Nanobody designs against a flavin reductase-like protein

The starting design is a 113-residue nanobody (VHH) modelled against a flavin reductase like domain-containing protein from Sphingomonadaceae. It sits across a helical stretch of the target and a neighbouring strand, making contact mainly through CDR2, with help from CDR1, CDR3 and the framework. All structures and binding outcomes here are computed predictions, and none has been measured.

Target sequence: MPTAASSCVDTTHAQAFRAAMATLGGTVNVITTDGPSGRHGMTATAVCAVSDDPASLLICVNRSARLHEVLAANGVFCVNILAAGQDAISQAFSDRSLSMDERFGSVGPLIELEPGVPALADAQAALACRVTMVIEAGTHSVFIGHVTRIHQGSGHGALVYYGRRYHHLMPV

Starting nanobody sequence: DVQLQASGGGSVQAGGSLRLSCVASQNISNAVTVGWYRQVPGSQRERVALIVKSLTYYAGSVEGRFTISRDNAKNSIYLQMNNLKPEDSAVYYCRALGINDYWGQGTQVTVSS

Structure prediction before any mutation:
Amino acid sequence: MPTAASSCVDTTHAQAFRAAMATLGGTVNVITTDGPSGRHGMTATAVCAVSDDPASLLICVNRSARLHEVLAANGVFCVNILAAGQDAISQAFSDRSLSMDERFGSVGPLIELEPGVPALADAQAALACRVTMVIEAGTHSVFIGHVTRIHQGSGHGALVYYGRRYHHLMPV
Amino acid sequence: DVQLQASGGGSVQAGGSLRLSCVASQNISNAVTVGWYRQVPGSQRERVALIVKSLTYYAGSVEGRFTISRDNAKNSIYLQMNNLKPEDSAVYYCRALGINDYWGQGTQVTVSS
Repeated sequence: MPTAASSCVDTTHAQAFRAAMATLGGTVNVITTDGPSGRHGMTATAVCAVSDDPASLLICVNRSARLHEVLAANGVFCVNILAAGQDAISQAFSDRSLSMDERFGSVGPLIELEPGVPALADAQAALACRVTMVIEAGTHSVFIGHVTRIHQGSGHGALVYYGRRYHHLMPV
Repeated sequence: DVQLQASGGGSVQAGGSLRLSCVASQNISNAVTVGWYRQVPGSQRERVALIVKSLTYYAGSVEGRFTISRDNAKNSIYLQMNNLKPEDSAVYYCRALGINDYWGQGTQVTVSS
């Protein structure tokens, strides 16, 4: 019986879902890419290993985000697993008021792991990926990426987002 | 190896229409992204229109005037261009991107005032 997908009903359930998901702590990553659609980057926690042979992962990207088009057209990306102490980098790549030049100007050294794959040299690790599949799932698409190169970075400790705050997990 | 053959270009007066076609030599239904780019001599190719799964993207300068479509049964990508302007004059290239990145050879569009 729902007509025109009433926004009030959808908004209430979506709010409850987001509230529940906010209690799921997540490691913090920055997705970076370059290529025919230009250089882009965005903070993400929706990253998951898929397979170890072939080495594969997924990321989930809002279909309305600029990154969605840029990823699909570039066909390559990097998952930069942030280190403890890289809070400011995460904040920059989630701040919609900053241009891409401003975001990338804040990150310290960049390296090019593969053509079109800028990576944060000081992250814990950077995984260069080629997009092999895109799966539409409601408001988001799941991008499956085959990992083509791995850089073990200089950063230590994990950066975690939970309770609307950053947390640092340090090795003992 | 996949070859893309673009056709349908030509000369038209401003305000006119053209329909570009791009036929692939092999099945491209699994391509993540298909689309059209254009290039004026001395400039970089620019994105005109893309299909990514169920989403379409257009350059701001062509939105509302151009429509991209694909026909997987015919291994074809189309660009319907309406209300053409002189600034739309360029070589138009089709593209299919999956594991590999394939480009057509181009078809010239010339719009006279």

Residues are numbered sequentially along each chain, without an antibody numbering scheme. On the target's helical stretch, nanobody T33 and R95 hydrogen-bond to the backbone of A72 and A73 respectively, while nanobody V52 rests on A72 and L97 on A73. Nanobody Y57 reaches target H68 and E69. Framework R47 forms a salt bridge with that same glutamate, though it also lies near the like charge of target R66.

On the strand, nanobody V32 and K53 lie against target V134, and K53 also touches E136. Nanobody S54 links target E136 to R63, a residue in a target loop against which nanobody L55 rests. Each design below makes one replacement in the nanobody and is compared with the working design, meaning the best so far, which is initially the starting sequence.

Y57H, in CDR2, is predicted to bind much worse. The tyrosine hydrogen-bonds to target H68 and lays its ring against E69. With histidine, the model cannot place the nanobody with confidence, so there are no dependable new contacts to compare. Histidine is aromatic and can form hydrogen bonds, but it is shorter and probably cannot reach as far as the tyrosine hydroxyl does. Y57 stays.

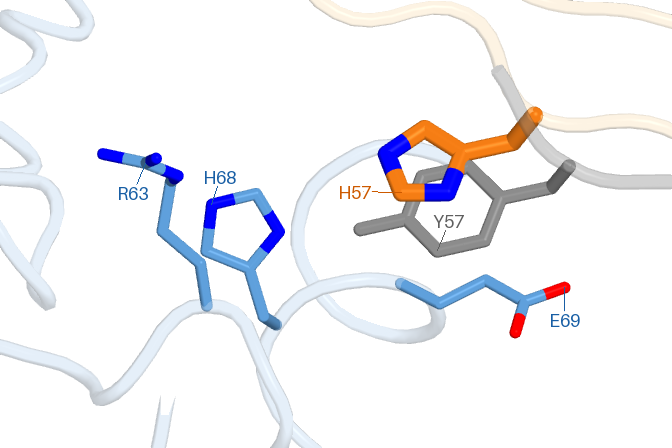
Y57H beside target R63, H68 and E69, with the old side chain in gray, the new one in orange and the target's residues in blue. These views use one predicted model apiece and draw its polar contacts as dashes; the discussion ignores those that don't recur across predictions.

S54P, also in CDR2, makes the nanobody far less likely to bind, by the model. The serine hydrogen-bonds to target R63 and E136, and its backbone makes a further bond to E136. The proline design has no reliable binding pose. Proline lacks both a hydroxyl and a backbone NH, and it restricts the shape of the loop, so it plausibly disrupts this whole network. The serine is kept.

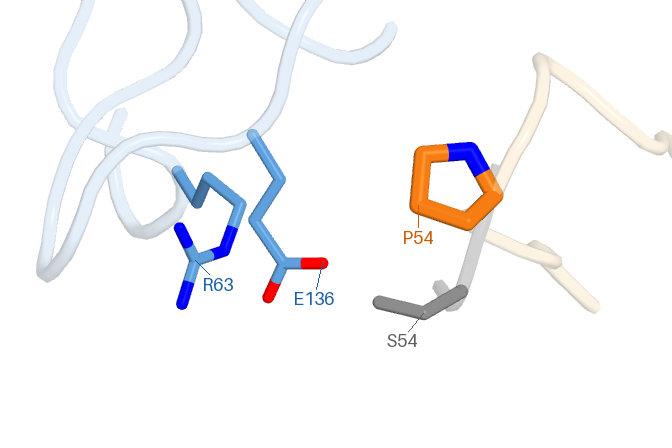
S54P with target R63 and E136.

L55V gives a poorer predicted binder. This CDR2 leucine lies against target R63, whose long side chain offers a hydrocarbon surface beneath its charged tip. Where the valine design sits is uncertain. Valine is still hydrophobic, but it is shorter and branches next to the backbone, so it may fit less well along the arginine. The working design retains leucine.

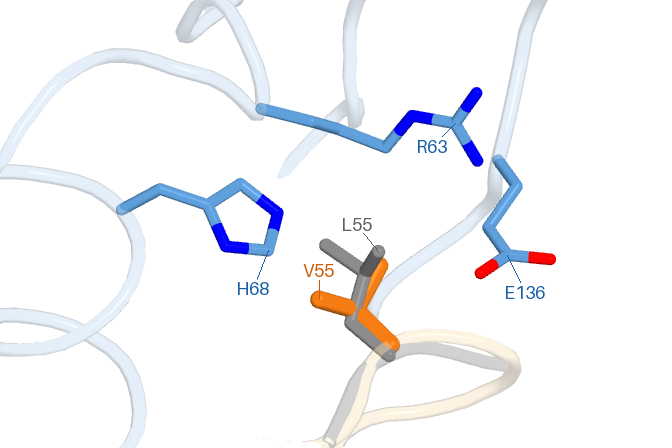
L55V with target R63, H68 and E136.

S54E is predicted to be severely damaging. In place of the small serine that bonds to both target R63 and E136, it puts a long, negatively charged side chain, and no convincing complex emerges. Glutamate could in principle pair with the arginine, but it would also crowd the site and bring its charge close to E136. Together with the proline result, this suggests that the position needs a compact residue able to donate hydrogen bonds. S54 remains.

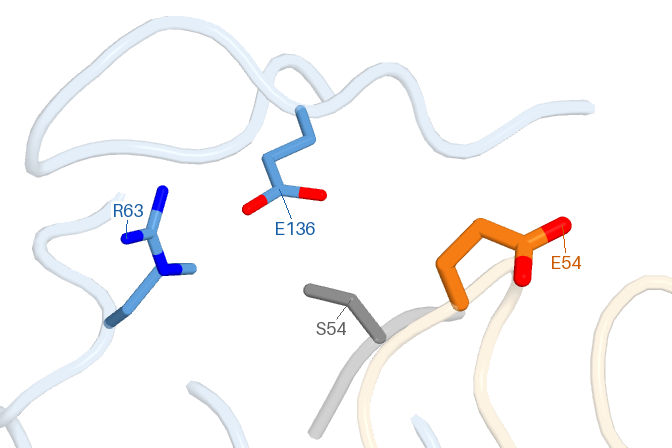
S54E with target R63 and E136.

With R95L, in CDR3, predicted binding is far worse. The arginine hydrogen-bonds to the backbone of target A73, and without it the model finds no pose it can trust. Backbone carbonyls near the end of a helix often have spare capacity to accept a hydrogen bond, which a long donor such as arginine can use. Leucine has neither the reach nor the donor group, a likely reason for the drop. The replacement is discarded.

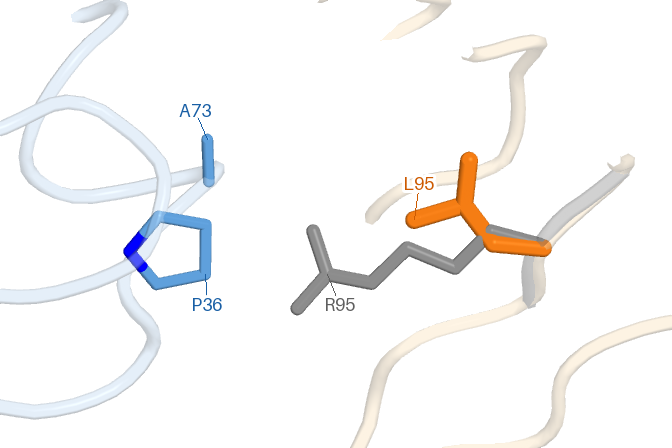
R95L, with the variant laid onto the earlier design's pose, beside target P36 and A73.

K53E, in CDR2, is less likely to bind, by the model. The lysine lies against target V134 and E136, whereas the glutamate design has no well-defined placement. Although the lysine makes no salt bridge in the model, its hydrocarbon stem suits the valine and its positive charge is compatible with E136. Reversing that charge probably introduces repulsion. K53 is retained.

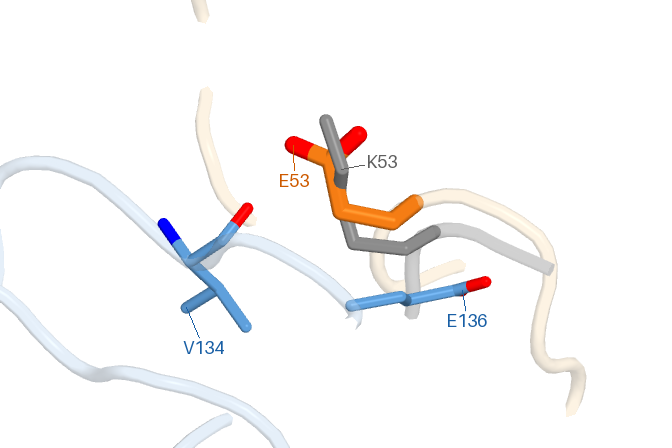
K53E with target V134 and E136.

V52S turns the nanobody into a much poorer predicted binder. This CDR2 valine sits against target A72, and the serine design cannot be positioned reliably. An alanine's methyl group is best matched by a close nonpolar partner, which the smaller, polar serine does not provide. The valine may also help hold CDR2 in shape. It stays in the working design.

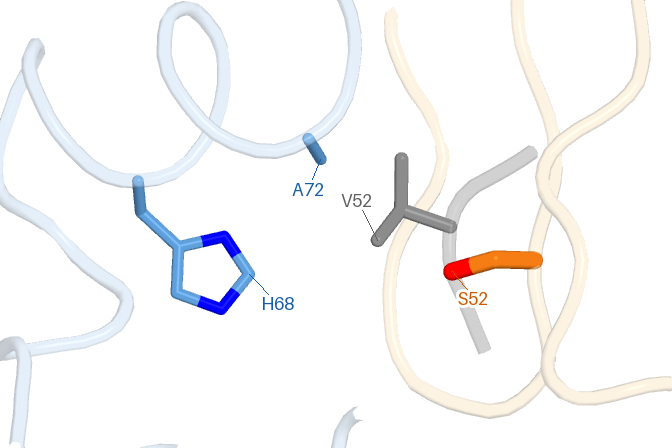
V52S, with the variant laid onto the earlier design's pose, beside target H68 and A72.

L55F is predicted to bind far worse. It exchanges the leucine resting on target R63 for a broad, rigid ring, and the resulting pose is too uncertain to read contacts from. Aromatic rings often stack well on arginine, but there may be no room for that here. Since the smaller valine also loses ground, shape seems to matter as well as hydrophobicity. L55 is kept.

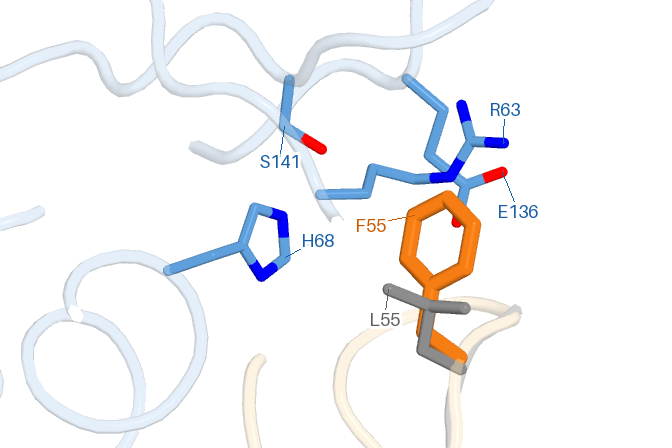
L55F with target R63, H68, E136 and S141.

T33E, in CDR1, is strongly damaging in the prediction. The threonine hydrogen-bonds to the backbone of target A72, while the glutamate design does not settle into a credible complex. A carboxylate cannot donate a hydrogen bond to a backbone carbonyl, and a long, charged side chain is probably hard to accommodate so close to the helix. The replacement is not carried forward.

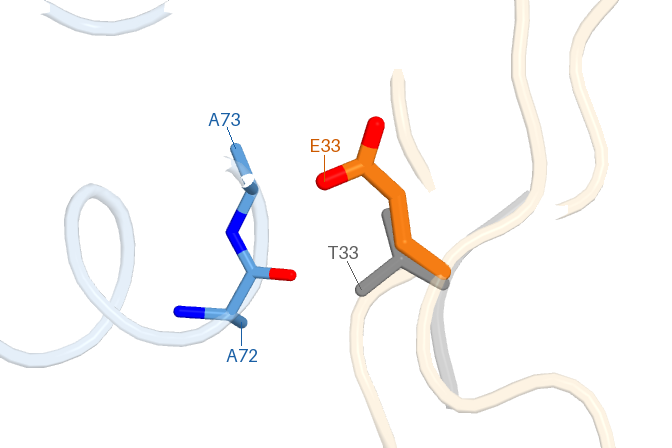
T33E, with the variant laid onto the earlier design's pose, beside target A72 and A73.

L50M, in CDR2, is predicted to bind better. The leucine only grazes target E69 and A73, whereas the methionine makes real contact with both. These target residues lie one helical turn apart and present a shared surface. Methionine is longer than leucine, unbranched and flexible, which probably lets it reach that surface while staying nonpolar. M50 enters the working design.

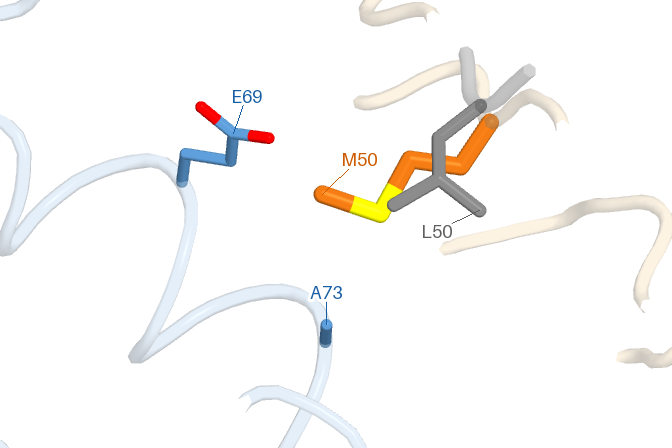
L50M with target E69 and A73.

N100S, in CDR3, is predicted to be tolerated, with essentially no change from the working design. Neither the asparagine nor the serine keeps up a contact with the target. Exchanging one small polar residue for another at such a position would be expected to matter little. The working design carries on with M50 and N100.

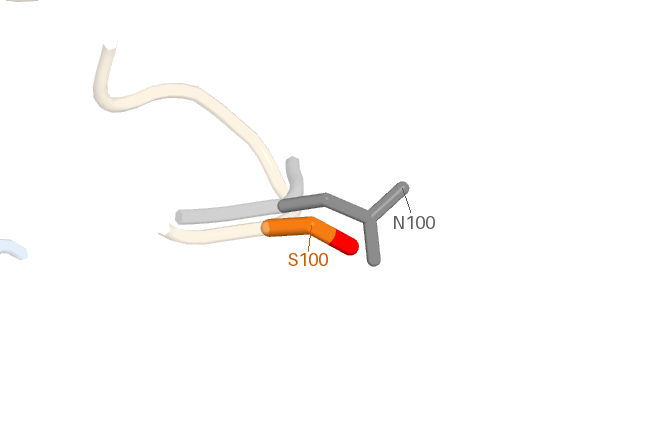
N100S, with no target residue close enough to be drawn.

L55Q leaves the nanobody much less likely to bind, by the model. Leucine's contact with target R63 gives way to a complex whose arrangement is unresolved. Glutamine is similar in bulk but ends in a polar amide, so it probably makes a poorer partner for the arginine's hydrocarbon stem. Taken with valine and phenylalanine, it suggests that the site depends on both the shape and the nonpolar character of leucine, which stays.

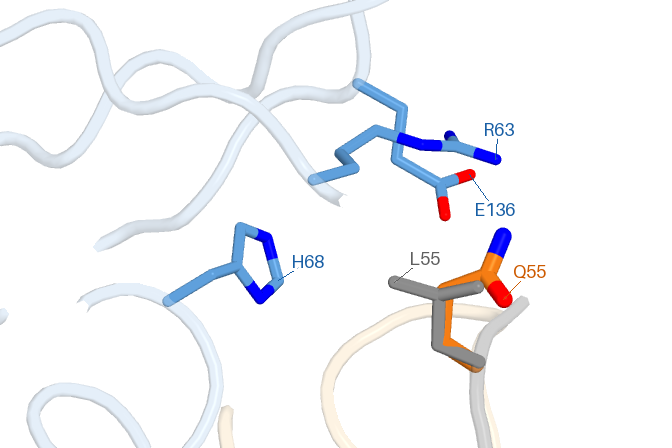
L55Q, with the variant laid onto the earlier design's pose, beside target R63, H68 and E136.

T33S yields a far better predicted binder. The serine preserves threonine's hydrogen bond to the backbone of target A72 and now also nestles against that residue. Elsewhere on the nanobody, R47 gains a hydrogen bond to target S37, and M50 extends its contact to A72. Serine is threonine without the methyl group, so a reasonable inference is that removing this bulk lets the nanobody seat more snugly while keeping the useful hydroxyl. That also fits the loss with glutamate, which is larger and has no hydroxyl. S33 joins M50 in the working design.

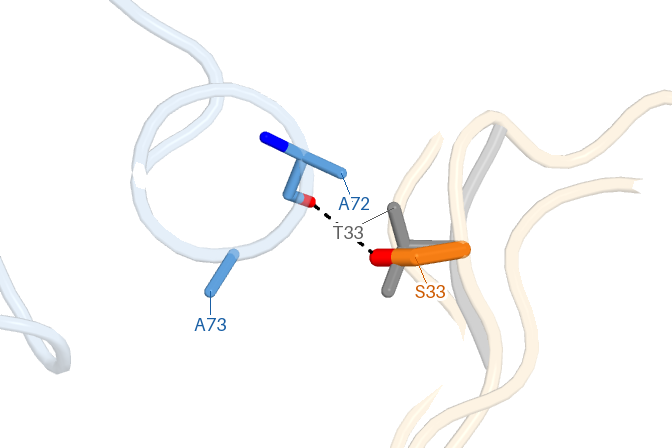
T33S with target A72 and A73.

Y57N is predicted to bind much worse. The asparagine still touches target E69 and forms a hydrogen bond to it, but tyrosine's bond to target H68 is gone. Nanobody R47 also loses its hydrogen bond to target S37 and its packing against E69. A new polar contact therefore does not make up for the tyrosine. As with histidine, the shorter side chain seems unable to span H68 and E69, and here the effect spreads to another part of the interface. Y57 is kept.

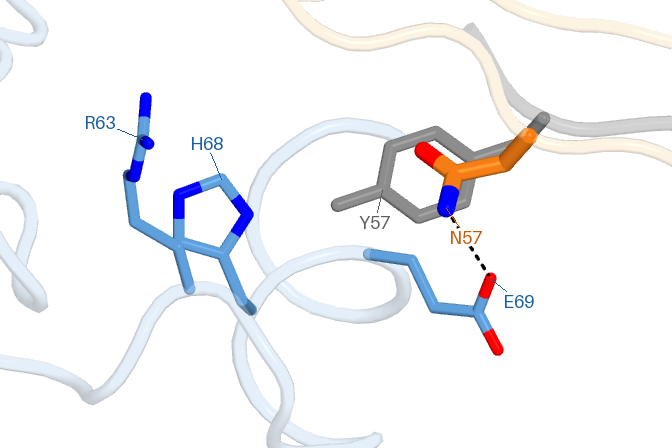
Y57N with target R63, H68 and E69.

I99V, in CDR3, is about as likely to bind as the working design, by the model. The isoleucine only brushes target R130 and T132, and the shorter valine brushes R130 alone. So marginal a contact apparently contributes little. The working design keeps I99.

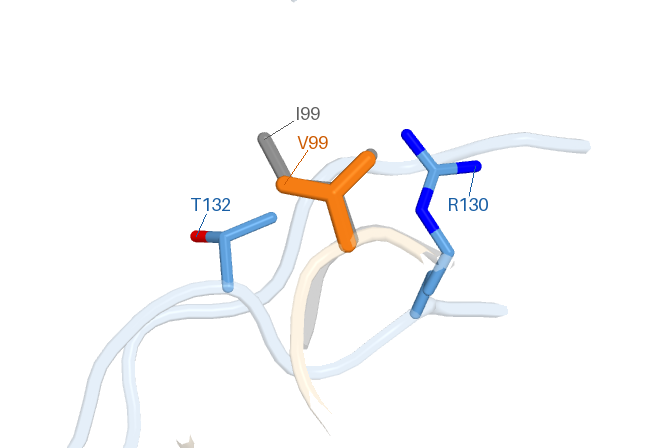
I99V with target R130 and T132.

The best design overall carries L50M and T33S. It is predicted to bind far better than the starting design, and the model places it on the target with confidence.

Final nanobody sequence: DVQLQASGGGSVQAGGSLRLSCVASQNISNAVSVGWYRQVPGSQRERVAMIVKSLTYYAGSVEGRFTISRDNAKNSIYLQMNNLKPEDSAVYYCRALGINDYWGQGTQVTVSS

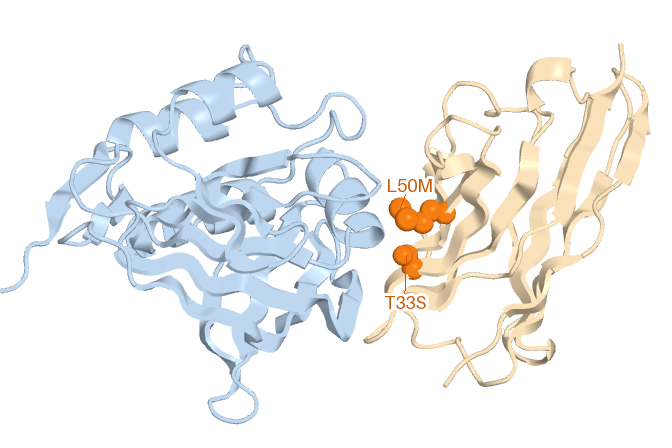
The whole final complex, with the target in pale blue, the nanobody in pale orange and the side chains that differ from the start as orange spheres.

The predictions favor a close fit to the target's helical surface at E69, A72 and A73. On the nanobody, that means a small hydroxyl at position 33 to bond to the backbone of target A72, a flexible nonpolar methionine at 50 to cover all three target residues, and a nonpolar valine at 52. They also favor the reach of arginine at 95, which bonds to the backbone of target A73, and of tyrosine at 57, which spans target H68 and E69. Framework R47 pairs with target E69 and bonds to S37, and nanobody V32 now rests on target V131, although neither position is tested by a replacement.

Around target R63, V134 and E136, the predictions favor leaving CDR2 as it is, with lysine at 53, serine at 54 and leucine at 55. They argue against glutamate near target E136 or the backbone of A72, proline at 54, smaller, bulkier or polar substitutes at 55, shorter side chains at 57, a polar residue at 52 and loss of the donor at 95. Nanobody positions 99 and 100 accept the conservative replacements tried, with no predicted benefit. The modelled gains come from small adjustments of size and shape against the helix that leave the existing hydrogen bonds intact.